Variants of a minibinder against a Bifidobacterium single-strand DNA-binding protein

The starting design was a 91-residue minibinder modelled with its sheet against the strands of a single-strand DNA-binding protein from Bifidobacterium. All structures and binding effects described here were predicted by computation, and none was measured.

Target sequence: MEGVEMAQQGVATISGFMGTDPQSFGKEGGVTACSFRVGCTPRYFNAVANKWRDRPTTWITVKVFRTLAKNVLSSLRKGDPVVVTGALATEEWEHDGTKRSKIVMEATSVGHDLNFGISVFQRDKPNLGEPEGGDMHPDDGVVDSDLNDNEQTLSRRKNNDPWDASVVFEQPDTVSGQPAASES

Starting binder: GKYYGITVYLSSDNEGLTAEDIAEMLRDFLEKELPDVDEKGYQVLGDEEENSILVFIMPQLEYLVDRIRDLVEEFLRKRGIKVKSIELEVI

The predicted pose of the binder on its target:
Amino acid sequence: MEGVEMAQQGVATISGFMGTDPQSFGKEGGVTACSFRVGCTPRYFNAVANKWRDRPTTWITVKVFRTLAKNVLSSLRKGDPVVVTGALATEEWEHDGTKRSKIVMEATSVGHDLNFGISVFQRDKPNLGEPEGGDMHPDDGVVDSDLNDNEQTLSRRKNNDPWDASVVFEQPDTVSGQPAASES
Amino acid sequence: GKYYGITVYLSSDNEGLTAEDIAEMLRDFLEKELPDVDEKGYQVLGDEEENSILVFIMPQLEYLVDRIRDLVEEFLRKRGIKVKSIELEVI
């Protein structure tokens, strides 16, 4: 239990929609990690107008590590409704000599929001994965690297899930301002 | 059924309107034009970082995907919103 370190920490639970597919990141040889963006559009009842109104969408980048990241890469896609719990943190970097920062969330839990549909859950079975192309020694690579060498993100090629019908050539960290058809 | 997504990539010059402003106006327009449709059947999100608007259409509204796309295009045209492109994809 990490409560003993009760250092200052912001923890939040958000629900919203994934605006991007999860994208792997990090150094070669490091732990598995991915990120995606979640858009949350709160609603409130405006008693003067006697109707529900939307607040502007809040976007937050979610970062996920280790086993959870592997499962996210295999399970979630752009457009999925999700619930995410995690710790808030500030990322900082420099661009043209100027410090930049944003708030991100390091997720401890991620799941589908079942208010919007159903989800089919598959339990992880260590190295007894069925006859999936001869995964010979599942436990000889599990020491500290629960990294998914198969890149479950690549499962799009063999997916029969309608959520996975997306085309993949913008899967890498491309500039998000470039729609595939925007030649003009 | 299938999920569908419409992504509207905005031009940078929309006379002070932000992606959130435009998304709110589009949401109001769709509610007016689709009064009998359950609002949980589609979601409109403005994305300032990507300068885009996302419209996610849930599977129970698959039969309306072309209608919704036409309405989005009509809205953009009527309000003079400058766009780079519009994409429809199966998610």
């Amino acid at each position: 239990m990490e409560g003993v370190e009760m250092a200052q920490q912001g923890v939040a639970t958000i629900s919203g929609f994934m605006g991007t597919d999860p994208q792997s990141f990090g150094k070669e040889g490091g732990v598995t990690a991915c990120s995606f963006r979640v858009g949350c559009t709160p609603r409130y009842f405006n008693a003067v107008a006697n109707k529900w109104r939307d607040r502007p969408t809040t976007w937050i980048t979610v970062k996920v590590f280790r086993t959870l990241a592997k499962n996210v890469l295999s399970s979630l896609r752009k457009g999925d409704p999700v619930v995410v719990t995690g710790a808030l943190a500030t990322e900082e970097w420099e661009h043209d000599g100027t410090k930049r920062s944003k708030i991100v969330m390091e997720a401890t839990s991620v799941g589908h929001d079942l208010n919007f549909g159903i989800s089919v859950f598959q339990r992880d079975k260590p190295n007894l994965g069925e006859p999936e192309g001869g995964d010979m020694h599942p436990d000889d690579g599990v020491v500290d690297s629960d990294l998914n060498d198969n890149e479950q993100t690549l499962s799009r090629r063999k997916n029969n899930d309608p959520w996975d019908a997306s085309v993949v050539f913008e899967q890498p960290d491309t500039v998000s301002g470039q729609p595939a058809a925007s030649e003009s | 059924g299938k999920y569908y997504g419409i992504t509207v990539y905005l031009s940078s010059d929309n006379e002070g309107l932000t992606a959130e402003d435009i998304a709110e106006m589009l949401r109001d327009f769709l509610e007016k034009e689709l009064p009998d449709v359950d609002e949980k059947g589609y979601q409109v999100l403005g994305d300032e970082e990507e300068n885009s608007i996302l419209v996610f259409i849930m599977p129970q509204l698959e039969y309306l995907v072309d209608r919704i796309r036409d309405l989005v295009e009509e809205f953009l045209r009527k309000r003079g919103i400058k766009v780079k492109s519009i994409e429809l994809e199966v998610i």

The binder's second strand ran past target W59. Binder G46 made a backbone hydrogen bond to this tryptophan, while binder L45, D47 and L54 gathered around it. Binder Q43, F56 and M58 covered another aromatic residue, target F17. Salt bridges joined binder D47 and E49 to target R37, binder R27 to target D54, binder E39 to target R43, and binder E89 to target K78. Each design was compared with the parent sequence, meaning the best one up to that point.

K2→N left predicted affinity about where it was. Neither lysine nor asparagine held a steady contact with the target from this N-terminal loop. Binder K40 came to rest on target F116 without evident benefit, and the change was not kept.

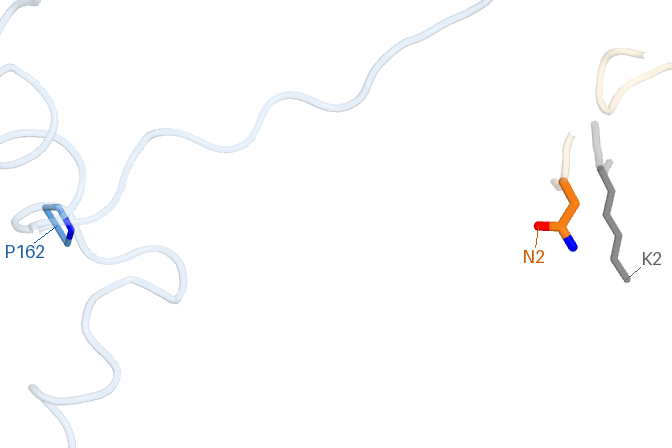
K2→N is shown near target P162, with the old side chain in gray, the new one in orange and the target in blue. The close-ups each come from a single predicted structure, whose polar contacts are dashed; the text counts only contacts that most of the models share.

G46→Y caused a large predicted loss and was dropped. Glycine had hydrogen-bonded through its backbone to target W59, whereas the tyrosine design could not be placed reliably on the target. The second strand probably approached too closely here to leave room for a bulky ring.

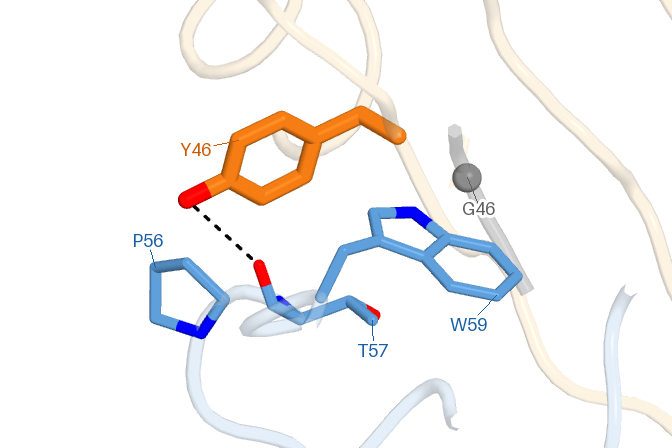
G46→Y is shown with target P56, T57 and W59.

D47→F was expected to hurt, so aspartate stayed. On the second strand, it had paired with target R37 and leaned on W59. Phenylalanine lay against both and against target T20, but the salt bridge was gone and the binder sat differently. Added nonpolar contact apparently did not make up for the charge pair.

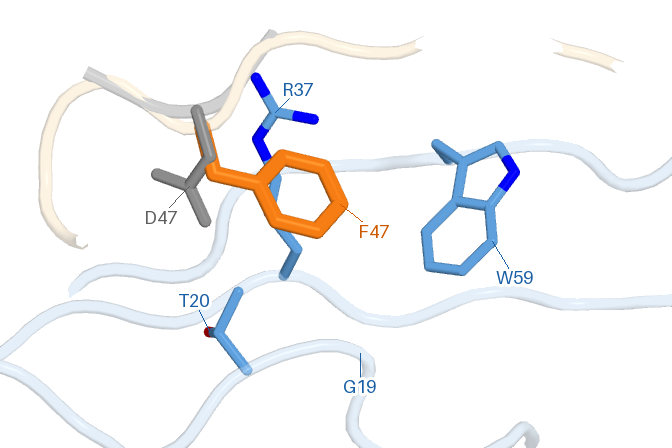
D47→F is shown with target G19, T20, R37 and W59, with the old binder laid onto the new pose.

L54→E was predicted to be severely damaging and was discarded. The third-strand leucine had rested against target W59, and with glutamate no dependable binding arrangement emerged. A likely reason was the cost of stripping water from a carboxylate in a spot suited to hydrocarbon.

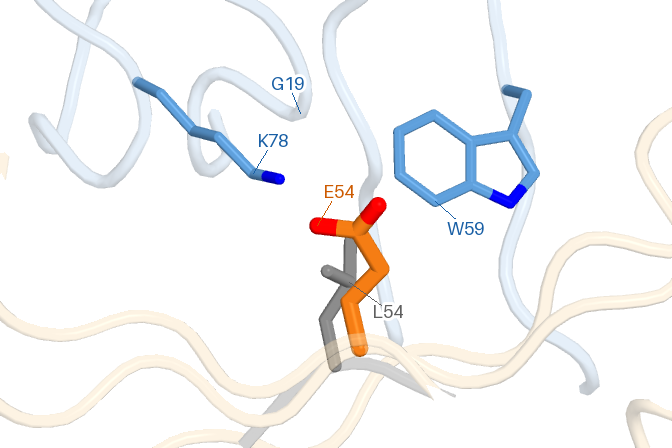
L54→E appears beside target G19, W59 and K78.

With I91→L, predicted affinity increased, and this design became the parent sequence. The binder's last residue lay against target K78 both before and after. Leucine branches farther from the backbone and may have fitted the lysine's aliphatic stretch better, but the contacts alone did not explain the gain.

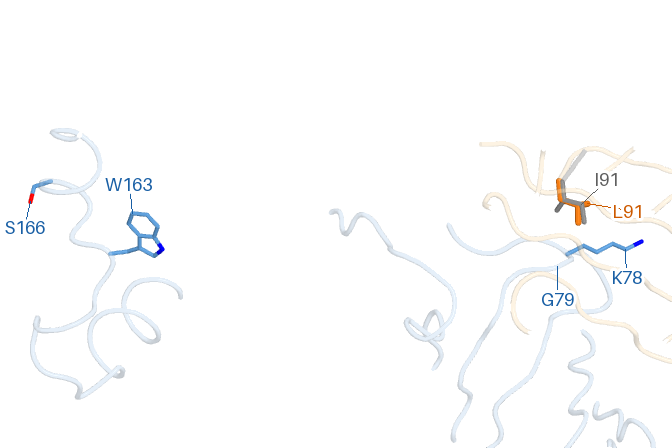
I91→L is shown with target K78, G79, W163 and S166.

E24→R was predicted to be neutral, leaving the parent sequence in place. Glutamate on the first helix had no stable partner, and arginine only grazed target D54. Elsewhere, binder R27 approached the similarly charged target R43, and binder L45 lost touch with target T57.

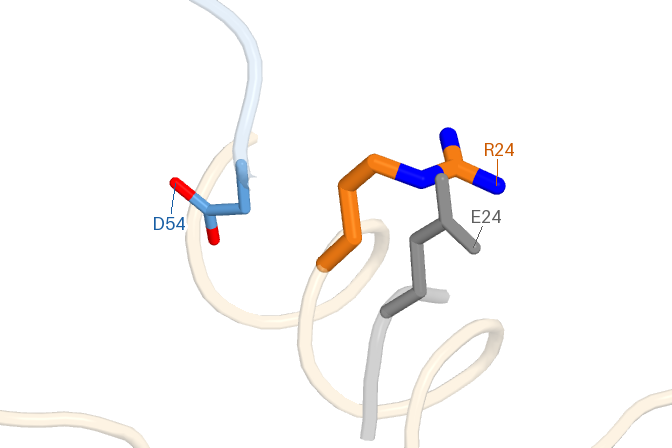
E24→R appears beside target D54.

Y3→S gave a predicted gain and was carried forward. In the parent sequence, this loop tyrosine lay against target G79, having touched target P81 in the starting model. Serine made no lasting contact, so no new interaction accounted for the result. A small polar residue may simply have been easier to accommodate.

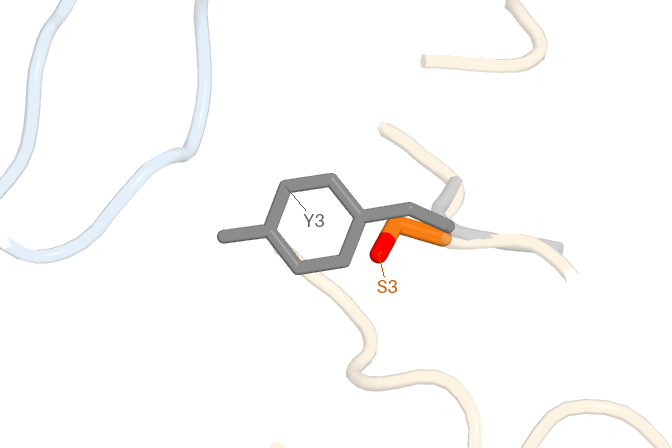
Y3→S is shown with the old binder laid onto the new pose and no target residue near enough to draw.

E62→R made little predicted difference and was not retained. Neither side chain engaged the target consistently from the second helix, which probably explained why reversing the charge mattered so little.

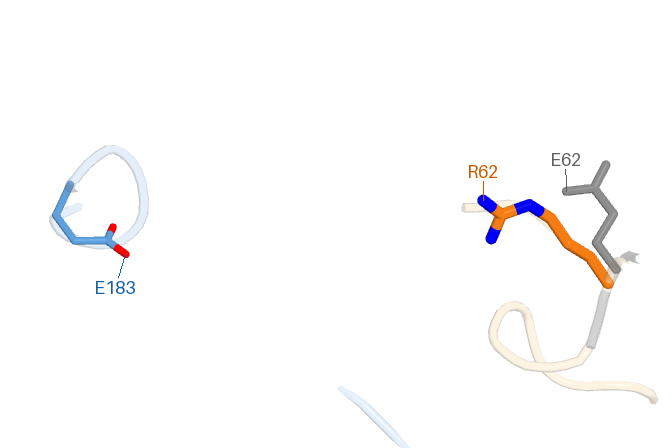
E62→R is shown with target E183.

E49→Q was predicted to be tolerated, though without a gain, and the parent sequence stood. The loop glutamate had formed a salt bridge with target R37; glutamine stayed against the arginine but gave up the charge pairing. Binder K40 also met target F116. This bridge seemed dispensable, perhaps because binder D47 still offered the arginine a negative partner.

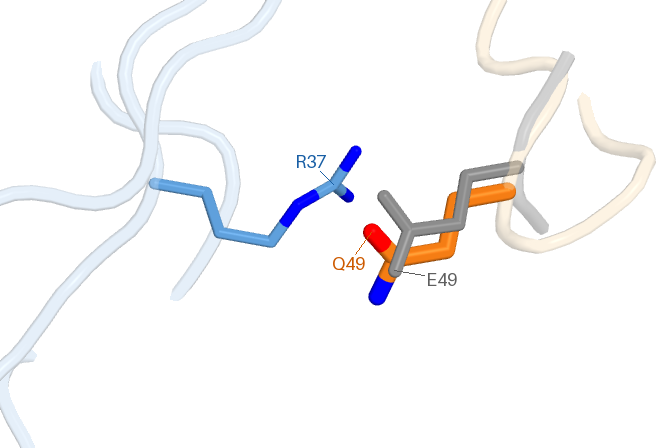
E49→Q appears beside target R37.

After G1→T, predicted affinity was essentially unchanged, and glycine was kept. The binder's first residue had no persistent contact with the target in either form.

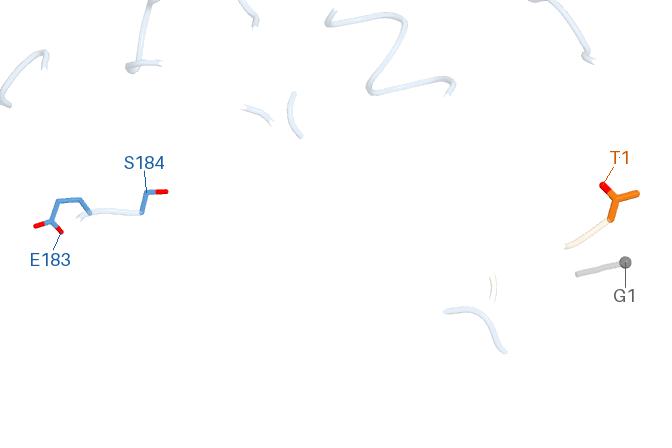
G1→T is shown with target E183 and S184.

D47→I sharply decreased predicted affinity and was rejected. Aspartate had bridged to target R37 while touching W59, but isoleucine yielded no trustworthy model of the complex. As with phenylalanine, removal of the charge was a plausible cause, and branching next to the backbone may have added crowding.

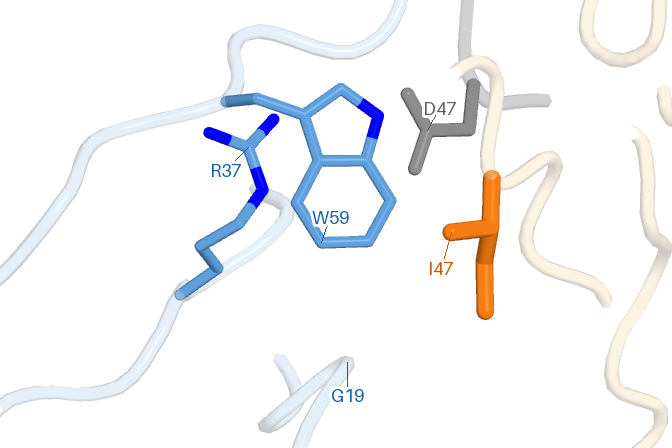
D47→I is shown with target G19, R37 and W59.

E20→N + E24→R was predicted to be advantageous, and both first-helix changes entered the parent sequence. Asparagine preserved glutamate's contact with target P56 and its hydrogen bond to the target T57 backbone, though it no longer packed against T57. Binder position 24 went from brushing target R53 to brushing target D54, R55 and P56.

Elsewhere, binder G46 gained a backbone hydrogen bond to target T57, and binder K40 settled on target F116. Binder R27 moved near target R43 and lost its packing against target D54, as did binder E49 against target R37, although both salt bridges survived. Removing negative charge near target D54 may have helped the strand seat more closely. E24→R alone had been neutral in an earlier parent sequence, but E20→N was never tried alone, so the gain could be assigned only to the pair.

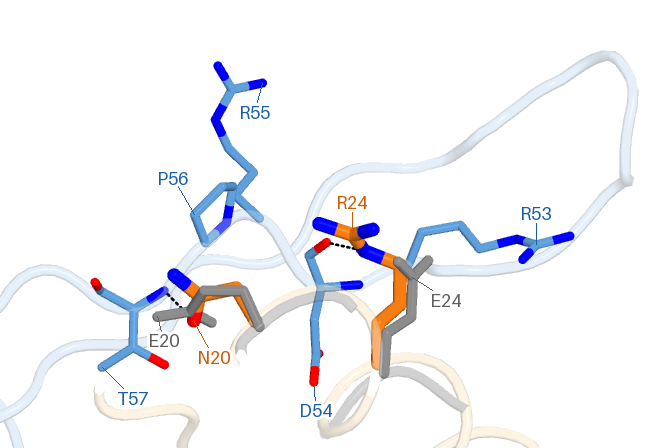
E20→N + E24→R is shown with target R53, D54, R55, P56 and T57.

R27→E + D47→Y was expected to hurt badly and went no further. Binder R27, on the first helix, had paired with target D54, and binder D47 with target R37. With both replaced, the binder's placement became uncertain. Glutamate could have repelled target D54, and tyrosine echoed the earlier losses at position 47, but their effects could not be separated.

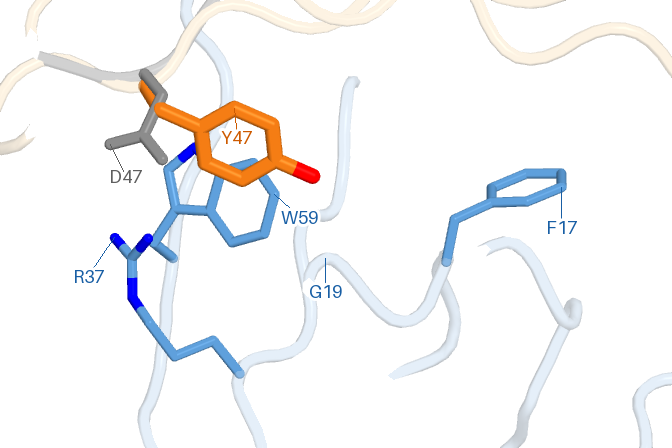
D47→Y is shown with target F17, G19, R37 and W59, with the variant laid onto the earlier design's pose.

V44→H brought neither a predicted gain nor a loss and was set aside. The second-strand valine had only skimmed target T41 and D54, while histidine made a backbone hydrogen bond to T41. Binder R27 also leaned on target R43 and D54, and binder E39 paired with target R43. The contacts did not reveal why these additions brought no advantage.

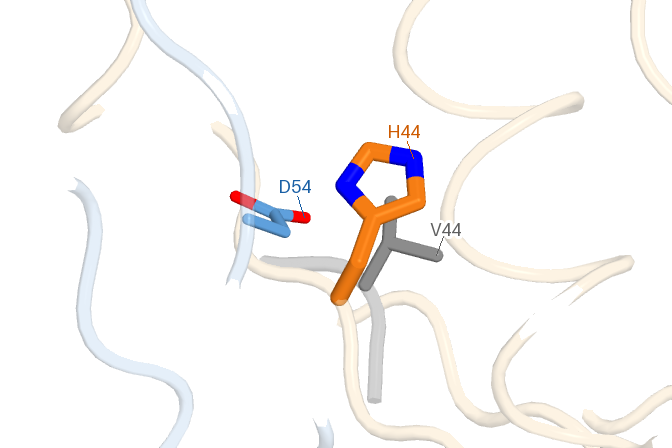
V44→H appears beside target D54.

For R27→K + K40→P, predicted affinity held level, and neither change was adopted. Lysine maintained the salt bridge to target D54 and packed against it, still close to the positive target R43. Proline took over the loop's contact with target F116. Binder E31 paired with target K51 and binder E49 rested on target R37 again, while binder G46 lost its bond to target T57. These shifts may have offset one another.

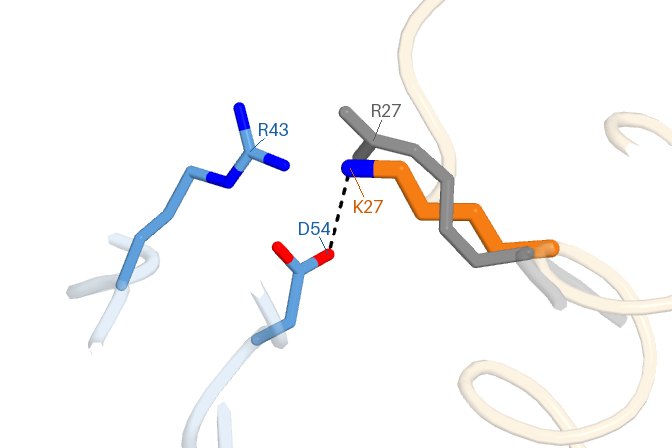
R27→K is shown with target R43 and D54.

Q43→I was expected neither to help nor to hurt, so glutamine remained. Both side chains lay against target F17 from the second strand, suggesting that the contact did not require an amide. Binder V44 gained a backbone hydrogen bond to target T41 and binder E49 packed against target R37, but binder L45 drew away from target G39.

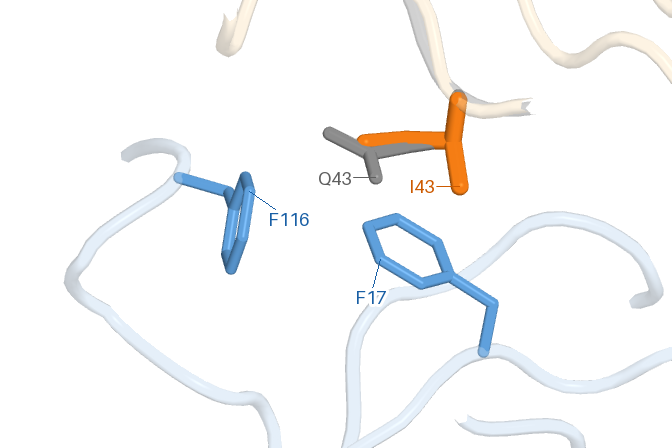
Q43→I is shown with target F17 and F116.

V44→Y was predicted to be tolerated but did not displace the parent sequence. Like histidine, tyrosine exchanged valine's glancing contacts for a backbone hydrogen bond to target T41. Binder N20 added a hydrogen bond to target T57, and binder R27 pressed against target R43 and D54. Again, extra modelled contacts did not translate into higher predicted affinity.

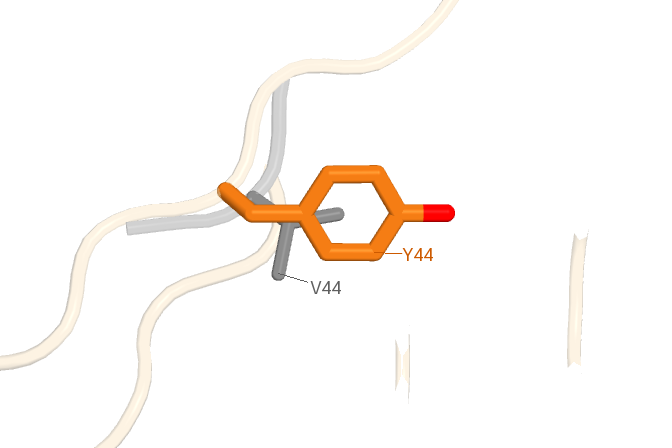
V44→Y is shown with no target residue near enough to draw.

The best design overall carried Y3→S + E20→N + E24→R + I91→L. It showed a large predicted gain over the start, and its interface was modelled with confidence.

Final binder: GKSYGITVYLSSDNEGLTANDIARMLRDFLEKELPDVDEKGYQVLGDEEENSILVFIMPQLEYLVDRIRDLVEEFLRKRGIKVKSIELEVL

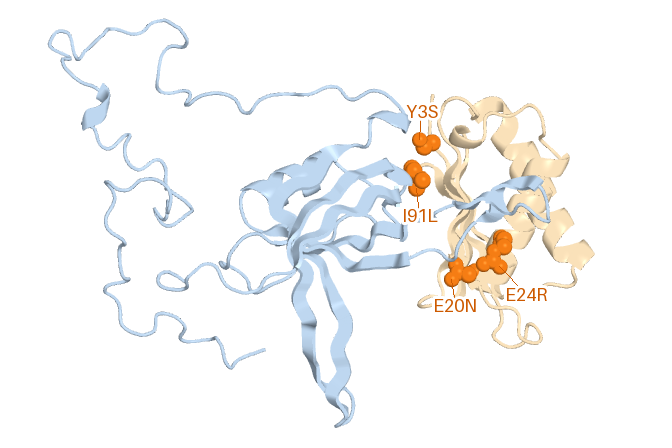
The whole final complex is shown with the target in pale blue, the binder in pale orange and the side chains that differ from the start as orange spheres.

Taken together, the predictions favored a binder strand lying close along target T57 and W59. That meant glycine at binder position 46, nonpolar side chains at 45 and 54 against the tryptophan, and aspartate at 47 facing target R37. Binder F56 and M58 covered target F17, with glutamine or isoleucine serving about equally at 43. The roles of binder L45, F56 and M58 rested on contacts alone, since none was varied.

At the rim, the predictions favored serine over tyrosine at binder position 3, leucine at 91 against target K78, and asparagine at 20 together with arginine at 24 beside target residues 54 to 57. Either arginine or lysine at binder position 27 could pair with target D54, and binder positions 1, 2, 44, 49 and 62 accepted the changes tried. The changes to avoid, according to the predictions, clustered around target W59: bulk at binder position 46, a negative charge at 54, and a hydrophobic replacement for the aspartate at 47.